Substitutions in a minibinder against a YadA-like family protein

The target is a YadA-like family protein from Enterobacteriaceae, possibly just one domain of it.

Target sequence: NKRVAANTAQLANHEQRITTLEQNTSARFSDLNSKIDDNRKRASAGIAGVAAMANIPQVLEHQTFAIGAGAGNTDGESALAVGFSARASQNTVVKASVSNDTQHNFVVGAGVAFGW

Starting binder sequence: SSNELFMIAFLKYVELVQKVDPDDEELQRDLQNIMKLMLKFIKTTDPEERLKIVEEILRLIDEAMEKVEAKN

A model of the two together, with the target as the first chain:
């Protein structure tokens, strides 16, 4: 029966096309999941860097300059930081720091405080 | 003094970090090596050794900056 054979061939074609689409879609979702995980690792590493920078002690009241280092860790990522702070006047402190993390990124930050 | 040179080196390092392409593996490795020396400087107490370290830091920063400018 030619009509039954034609429908059977068309069904087989559609089944193959559906399988191909399913495989392609699965591969794309796998790629997206990997990119999301990579982005999470890089974001967590940056947070570790900020934690490292935040824990560098600043210049003491009787000092004019300070140089320091800090460390941070979160979600399996770590960072080390180097920082500098200076007492620009009796009432003003400035600071700057840089960190490097286990995802090999650098973070830079700076700040100023005025007191009275 | 070596502390004053370190402060200059630190400021130059921050400028360098902001100019280096995150995807440039050679320059990223250079930045990491310079940070290792900065950490060594912080923990070193011998004045003669501190001066040698900070002079090396400055030299490496200048070399890396030349590489950045050559790639513009």
């Amino acid at each position: 029966n030619k009509r039954v054979a034609a429908n059977t061939a068309q069904l087989a074609n559609h089944e193959q096309r559906i399988t191909t689409l399913e495989q392609n879609t699965s591969a794309r979702f796998s790629d997206l999941n990997s990119k999301i995980d990579d982005n999470r690792k890089r974001a967590s590493a940056g947070i570790a860097g900020v934690a490292a920078m935040a824990n560098i002690p600043q210049v003491l009241e009787h000092q004019t300059f300070a140089i320091g280092a800090g460390a941070g860790n979160t979600d399996g990522e770590s960072a080390l930081a180097v920082g500098f702070s200076a007492r620009a006047s009796q009432n003003t402190v400035v600071k700057a720091s840089v960190s490097n993390d286990t995802q090999h990124n650098f973070v830079v930050g700076a700040g100023v405080a005025f007191g009275w | 003094s070596s502390n004053e040179l370190f402060m200059i080196a630190f400021l130059k390092y921050v400028e360098l970090v902001q100019k280096v392409d995150p995807d440039d593996e050679e320059l990223q490795r250079d930045l990491q090596n310079i940070m290792k020396l900065m950490l060594k400087f912080i923990k070193t107490t011998d004045p003669e050794e501190r001066l040698k370290i900070v002079e090396e830091i400055l030299r490496l920063i200048d070399e890396a900056m030349e590489k950045v400018e050559a790639k513009n």

The structures and binding effects below may be plausible, but all are computed, not measured.

1. The binder's Phe10 to Ala and Tyr13 to Phe come first. Phe10 lies across target strand residues Val82, Gly83, Phe84, Ala96, Ser97 and Val98, while Tyr13 touches Val98. This variant is predicted to bind worse, so the starting binder remains the working design. Phe13 adds target Phe106, but Ala10 reaches only Phe84, probably leaving hydrophobic surface uncovered.

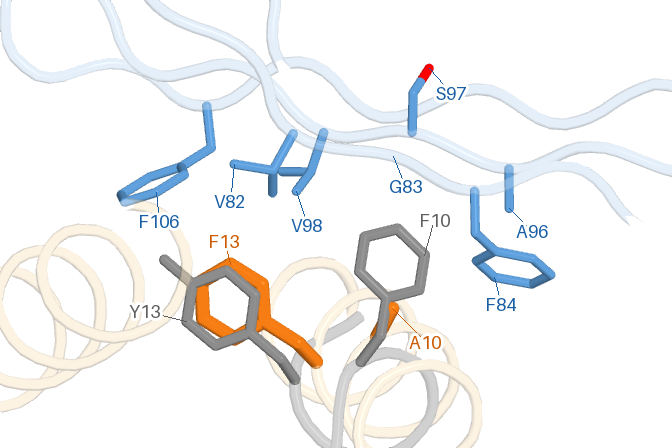
Phe10 to Ala and Tyr13 to Phe near target Phe84, Val98 and Phe106, with old side chains gray, new ones orange and target residues blue. These views use one predicted model apiece and draw its polar contacts as dashes; the text counts only contacts that most of the models share.

2. Phe10 to Ala now accompanies Gln32 to Ser, on the binder's second helix, where glutamine rests against target Phe106. The pair is predicted to be very detrimental to binding and is dropped. No reliable pose emerges. Shortening side chains on both helices may remove too much packing.

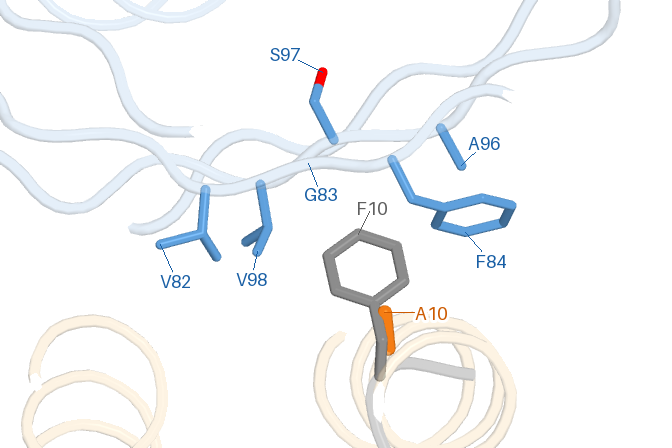
Phe10 to Ala beside target Val82, Phe84 and Val98.

3. Phe10 to Tyr adds a hydroxyl to the ring covering the target's strands, and Gln28 to Met replaces a residue that grazes target His104 and Phe106. Bearing these substitutions, the binder is expected to bind much less strongly, so neither stays. Its placement is uncertain. Burying a hydroxyl can be costly, but Met28 could also be responsible.

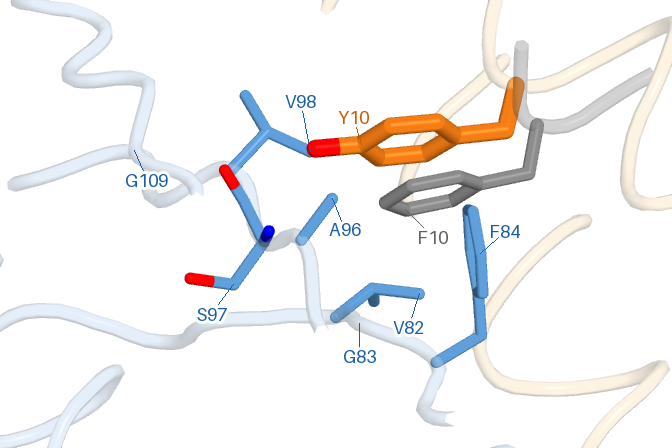
Phe10 to Tyr beside target Val82, Phe84 and Ala96.

4. Phe10 to Leu and Gln28 to Phe join Met35 to Gln. The methionine, on the second helix, contacts target Val98, Ser99, Asn100 and Phe106. This combination likely disfavors complex formation strongly and is discarded. There is no dependable pose to inspect, though a polar amide plausibly suits the greasy site at 35 poorly.

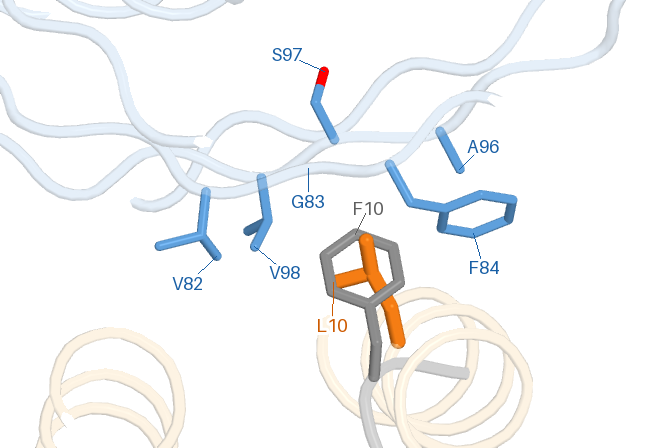
Phe10 to Leu beside target Val82, Phe84 and Val98.

5. Leu31 to Tyr and Met35 to Leu change two residues that both touch target Phe106. The modelled interface is weaker, and the working design stands. Tyr31 retains Phe106, but Leu35 meets only target Val82 and Asn100. Branched leucine may lack the reach to cover Val98 and Phe106 as well.

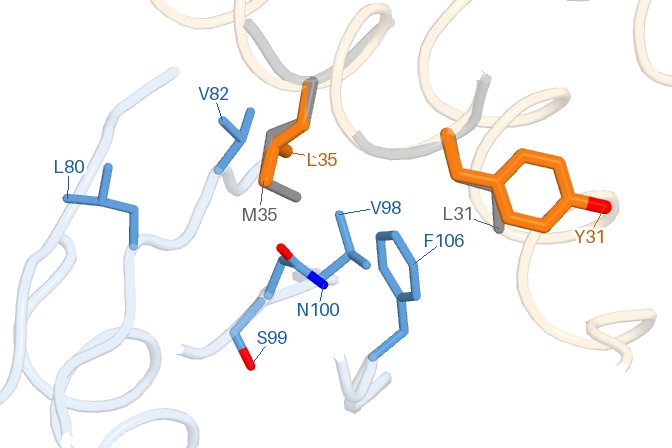
Met35 to Leu and Leu31 to Tyr near target Val82, Asn100 and Phe106.

6. Met7 to Ile alters a first-helix contact with target Phe65 and Phe84, and Met35 to Phe alters the contact running from target Val98 to Phe106. These substitutions are predicted to benefit binding, and both enter the working design. Ile7 adds target Ile67, while Phe35 keeps methionine's partners and gains Leu80, Ala81 and Val82. A broad, rigid ring seems suited to spanning neighboring strands, although either substitution could supply the gain.

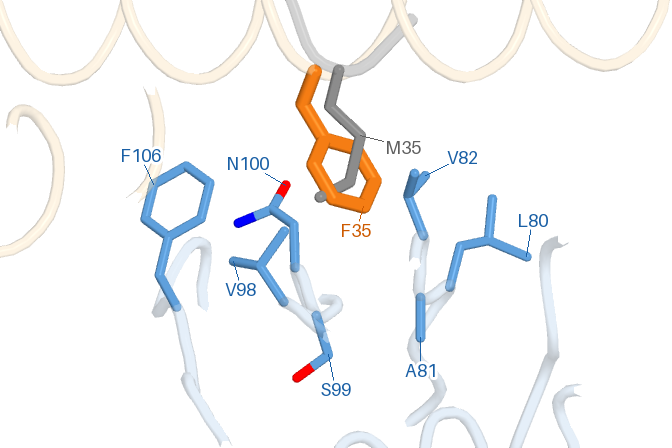
Met35 to Phe among target Leu80, Val82, Val98 and Phe106.

7. Phe10 to Val and Phe35 to Met replace the binder's two broadly packed rings, while Glu15 to Ala changes a residue without stable target contact. Predicted binding strength is about unchanged, and the variant is not adopted. Val10 touches only target Phe84, and Met35 gives up Leu80, Ala81 and Phe106. New packing of binder Val17 and Gln18 on target Val108 may compensate.

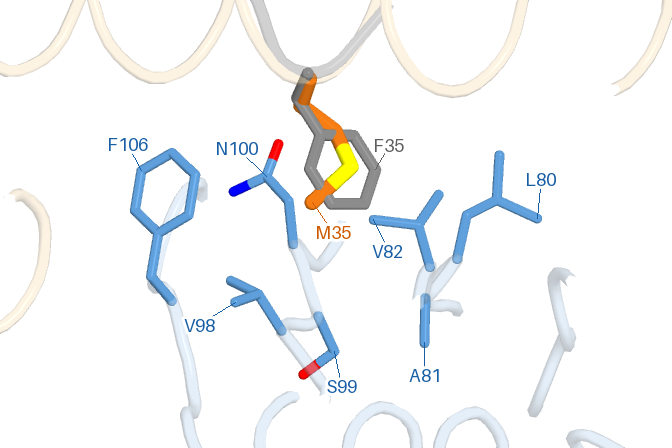
Phe35 to Met among target Leu80, Val82, Val98 and Phe106.

8. Asn3 to Ile, Phe10 to Leu and Gln32 to Leu come next. Asn3 brushes target Ile67, Phe10 spans its usual patch, and Gln32 leans on target His104 and Phe106. The set likely leaves complex formation about the same, so the working design holds. Ile3 packs against Ile67, Leu10 loses Ser97 and Val98, and Leu32 hardly reaches the target. Gains and losses may cancel.

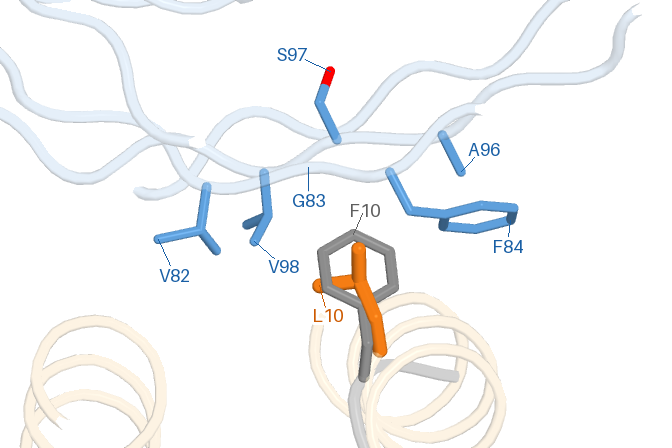
Phe10 to Leu beside target Val82, Phe84 and Ala96.

9. Asn3 to Gln lengthens the residue near target Ile67, and Leu11 to Phe enlarges one touching target Phe84. This variant is computed to bind worse and is set aside. Gln3 packs on Ile67 and Phe11 keeps Phe84, but binder Phe6 loses target Val82 and binder Phe10 loses Gly83. The added bulk may nudge the first helix out of position.

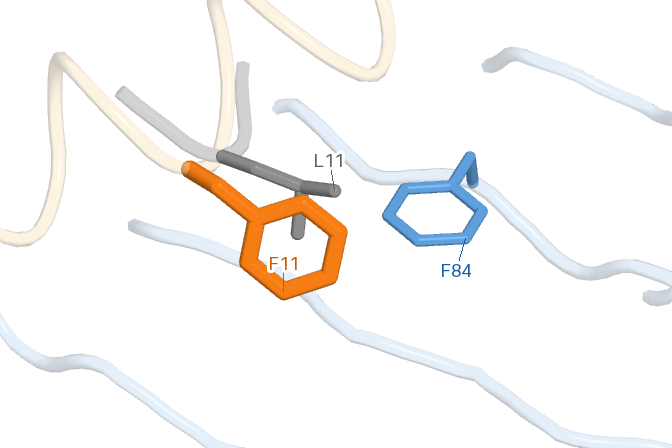
Leu11 to Phe against target Phe84.

10. Phe6 to Leu, Tyr13 to Asp and Gln28 to Arg are combined. Phe6 covers target Ile67 and Val82, Tyr13 meets Val98, and Gln28 skims His104 and Phe106. The predicted effect on binding is detrimental, so none is kept. Arg28 hydrogen-bonds to the target backbone at Gln103 and His104. However, Leu6 trades Val82 for Phe65, Asp13 scarcely touches Val98, and binder Phe10 loses Ala96 through Val98. Lost hydrophobic packing apparently outweighs the new bonds.

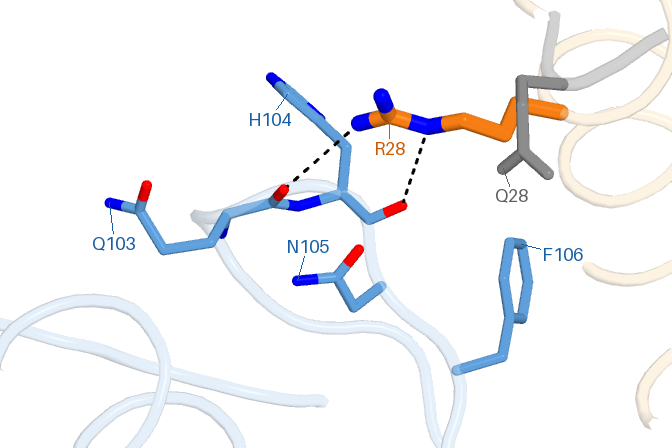
Gln28 to Arg beside target Gln103 and His104.

11. Asn3 to Asp places a charge near target Ile67, and Phe35 to Met again replaces the ring stretching from target Leu80 to Phe106. The binder is expected to bind less strongly, leaving the working design as is. Asp3 makes no lasting contact, and Met35 loses Leu80, Ala81 and Asn100. Unlike in variant 7, no new contacts appear elsewhere, which may explain the difference.

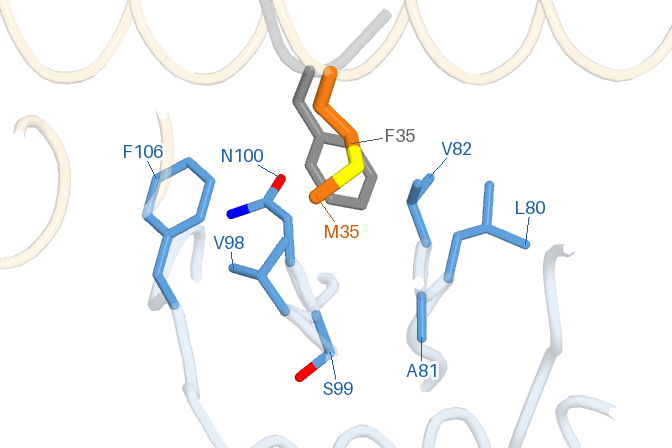
Phe35 to Met near target Leu80, Ala81 and Asn100.

12. Phe10 to Thr shrinks the residue spanning target Val82 to Val98, and Tyr13 to Phe removes the hydroxyl from another Val98 contact. The pair likely favors complex formation and joins the working design. Thr10 touches only target Phe84, while Phe13 adds Phe106. Binder Val17 and Gln18 gain target Val108, and binder Gln32 hydrogen-bonds to target Asn100. The helices may settle differently around the smaller residue. Variant 1 was similar, but had alanine at 10 and lacked Ile7 and Phe35, so context may matter.

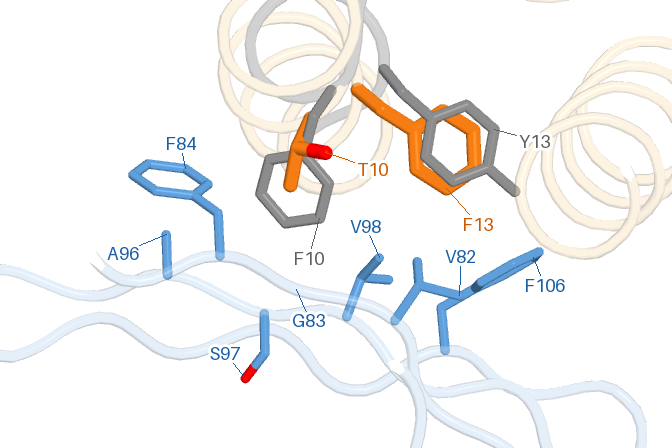
Phe10 to Thr and Tyr13 to Phe near target Phe84, Val98 and Phe106.

13. Asn3 to Thr, Leu31 to Tyr and Phe35 to Gln are tried together. Asn3 grazes target Ile67, Leu31 touches Phe106, and Phe35 covers Leu80, Val98 through Asn100, and Phe106. Predicted binding is far worse, and all are rejected. No trustworthy pose is found. Glutamine at 35, shared with variant 4, is a reasonable but unproven suspect.

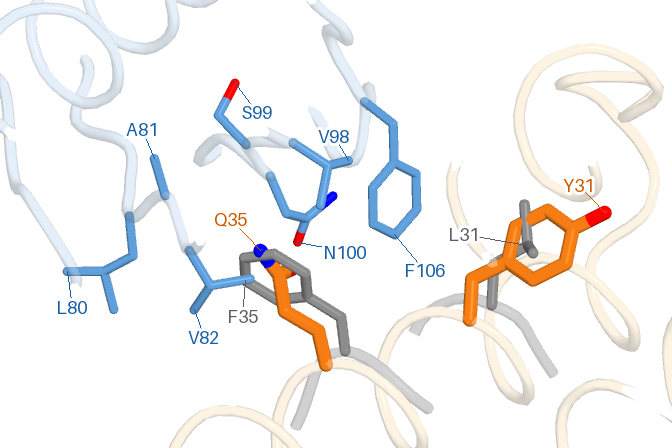
Phe35 to Gln and Leu31 to Tyr near target Leu80, Val98 and Phe106.

14. Pro22 to Glu, in the binder's loop, and Lys43 to Ala change residues without steady target contact, while Leu31 to Asn changes a partner of target Phe106. The trio is predicted to benefit binding and is carried forward. Asn31 keeps Phe106, Ala43 stays clear, and Glu22 just reaches target Arg42. Charge attraction might help, but the contacts do not really explain the gain.

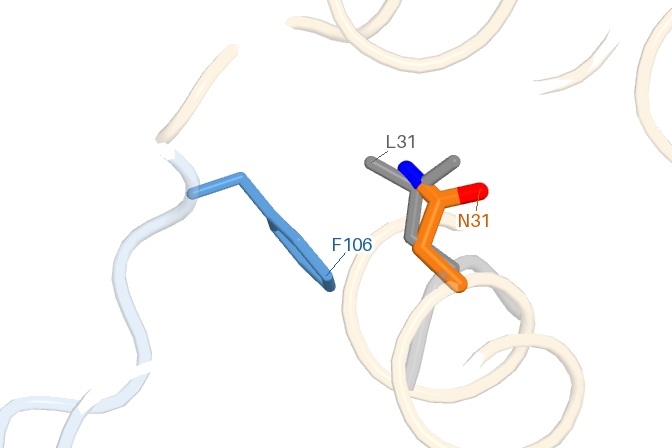
Leu31 to Asn beside target Phe106.

15. Phe35 to Ala removes the ring bridging target Leu80, Val98 and Phe106, and Phe41 to Tyr modifies a contact with target Ile67. This binder is expected to bind far less strongly and is not retained. Tyr41 keeps Ile67, but Ala35 merely brushes Phe106, and binder Gln32 loses its hydrogen bonds to target Asn100 and the His104 backbone. The gap at 35 is the likelier cause.

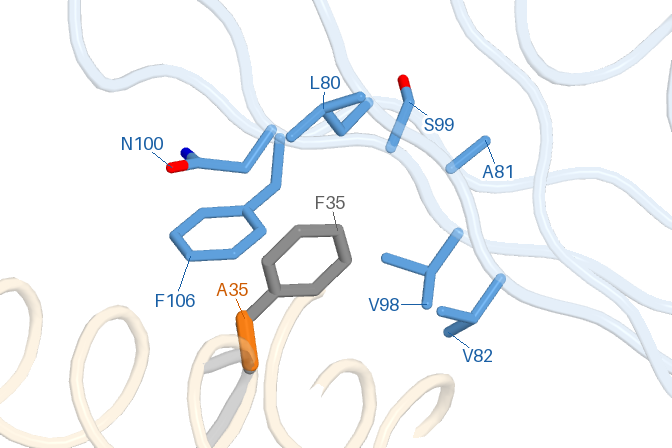
Phe35 to Ala among target Leu80, Val98 and Phe106.

16. Ile7 to Phe enlarges the residue meeting target Phe65, Ile67 and Phe84, and Met38 to Val shortens one touching target Val82. The pair likely disfavors complex formation substantially, so the working design is unchanged. Phe7 loses Ile67. Val38 keeps Val82, but binder Phe6, Phe35 and Leu39 lose target Val82, Ala81 and Leu80, respectively. Both helices may sit less snugly.

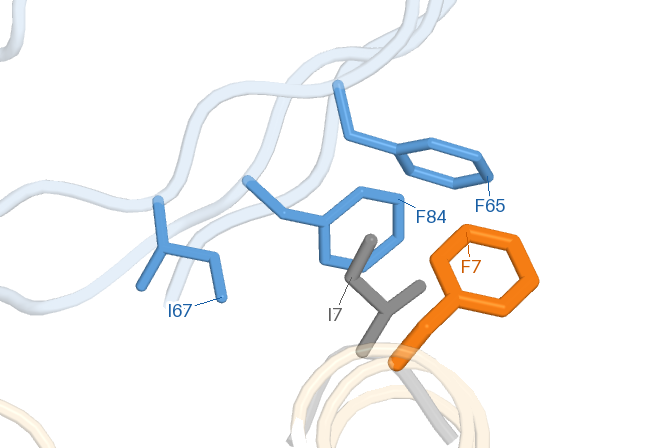
Ile7 to Phe among target Phe65, Ile67 and Phe84.

The best design is the working design from variant 14, carrying Ile7, Thr10, Phe13, Glu22, Asn31, Phe35 and Ala43. It is predicted to bind far better than the starting binder, with a confidently modelled interface.

Final binder sequence: SSNELFIIATLKFVELVQKVDEDDEELQRDNQNIFKLMLKFIATTDPEERLKIVEEILRLIDEAMEKVEAKN

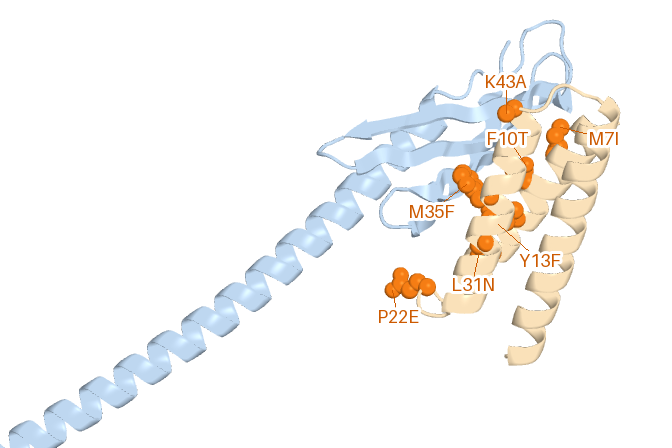
The final complex, with the target pale blue, the binder pale orange and side chains that differ from the start as orange spheres.

The predictions favor broad hydrophobic coverage of the target's strands. On the binder's second helix, that means a phenylalanine at 35 spanning target Leu80, Val98 and Phe106, supported by nonpolar residues at 38, 39, 41 and 42 around target Ile67, Leu80 and Val82. Binder Gln32 supplies hydrogen bonds to target Asn100 and the His104 backbone.

On the first helix, they favor Phe6 over target Ile67 and Val82, aliphatic residues at 7 and 11 against Phe84, and an aromatic at 13 over Val98 and Phe106, with binder Val14, Val17 and Gln18 reaching target Val108. Position 10 can be as small as threonine in this setting.

The predictions argue against small or polar residues at 35, aspartate at 3 or 13, and phenylalanine at 7 or 11. Since these substitutions all came in combinations, each individual preference remains an inference.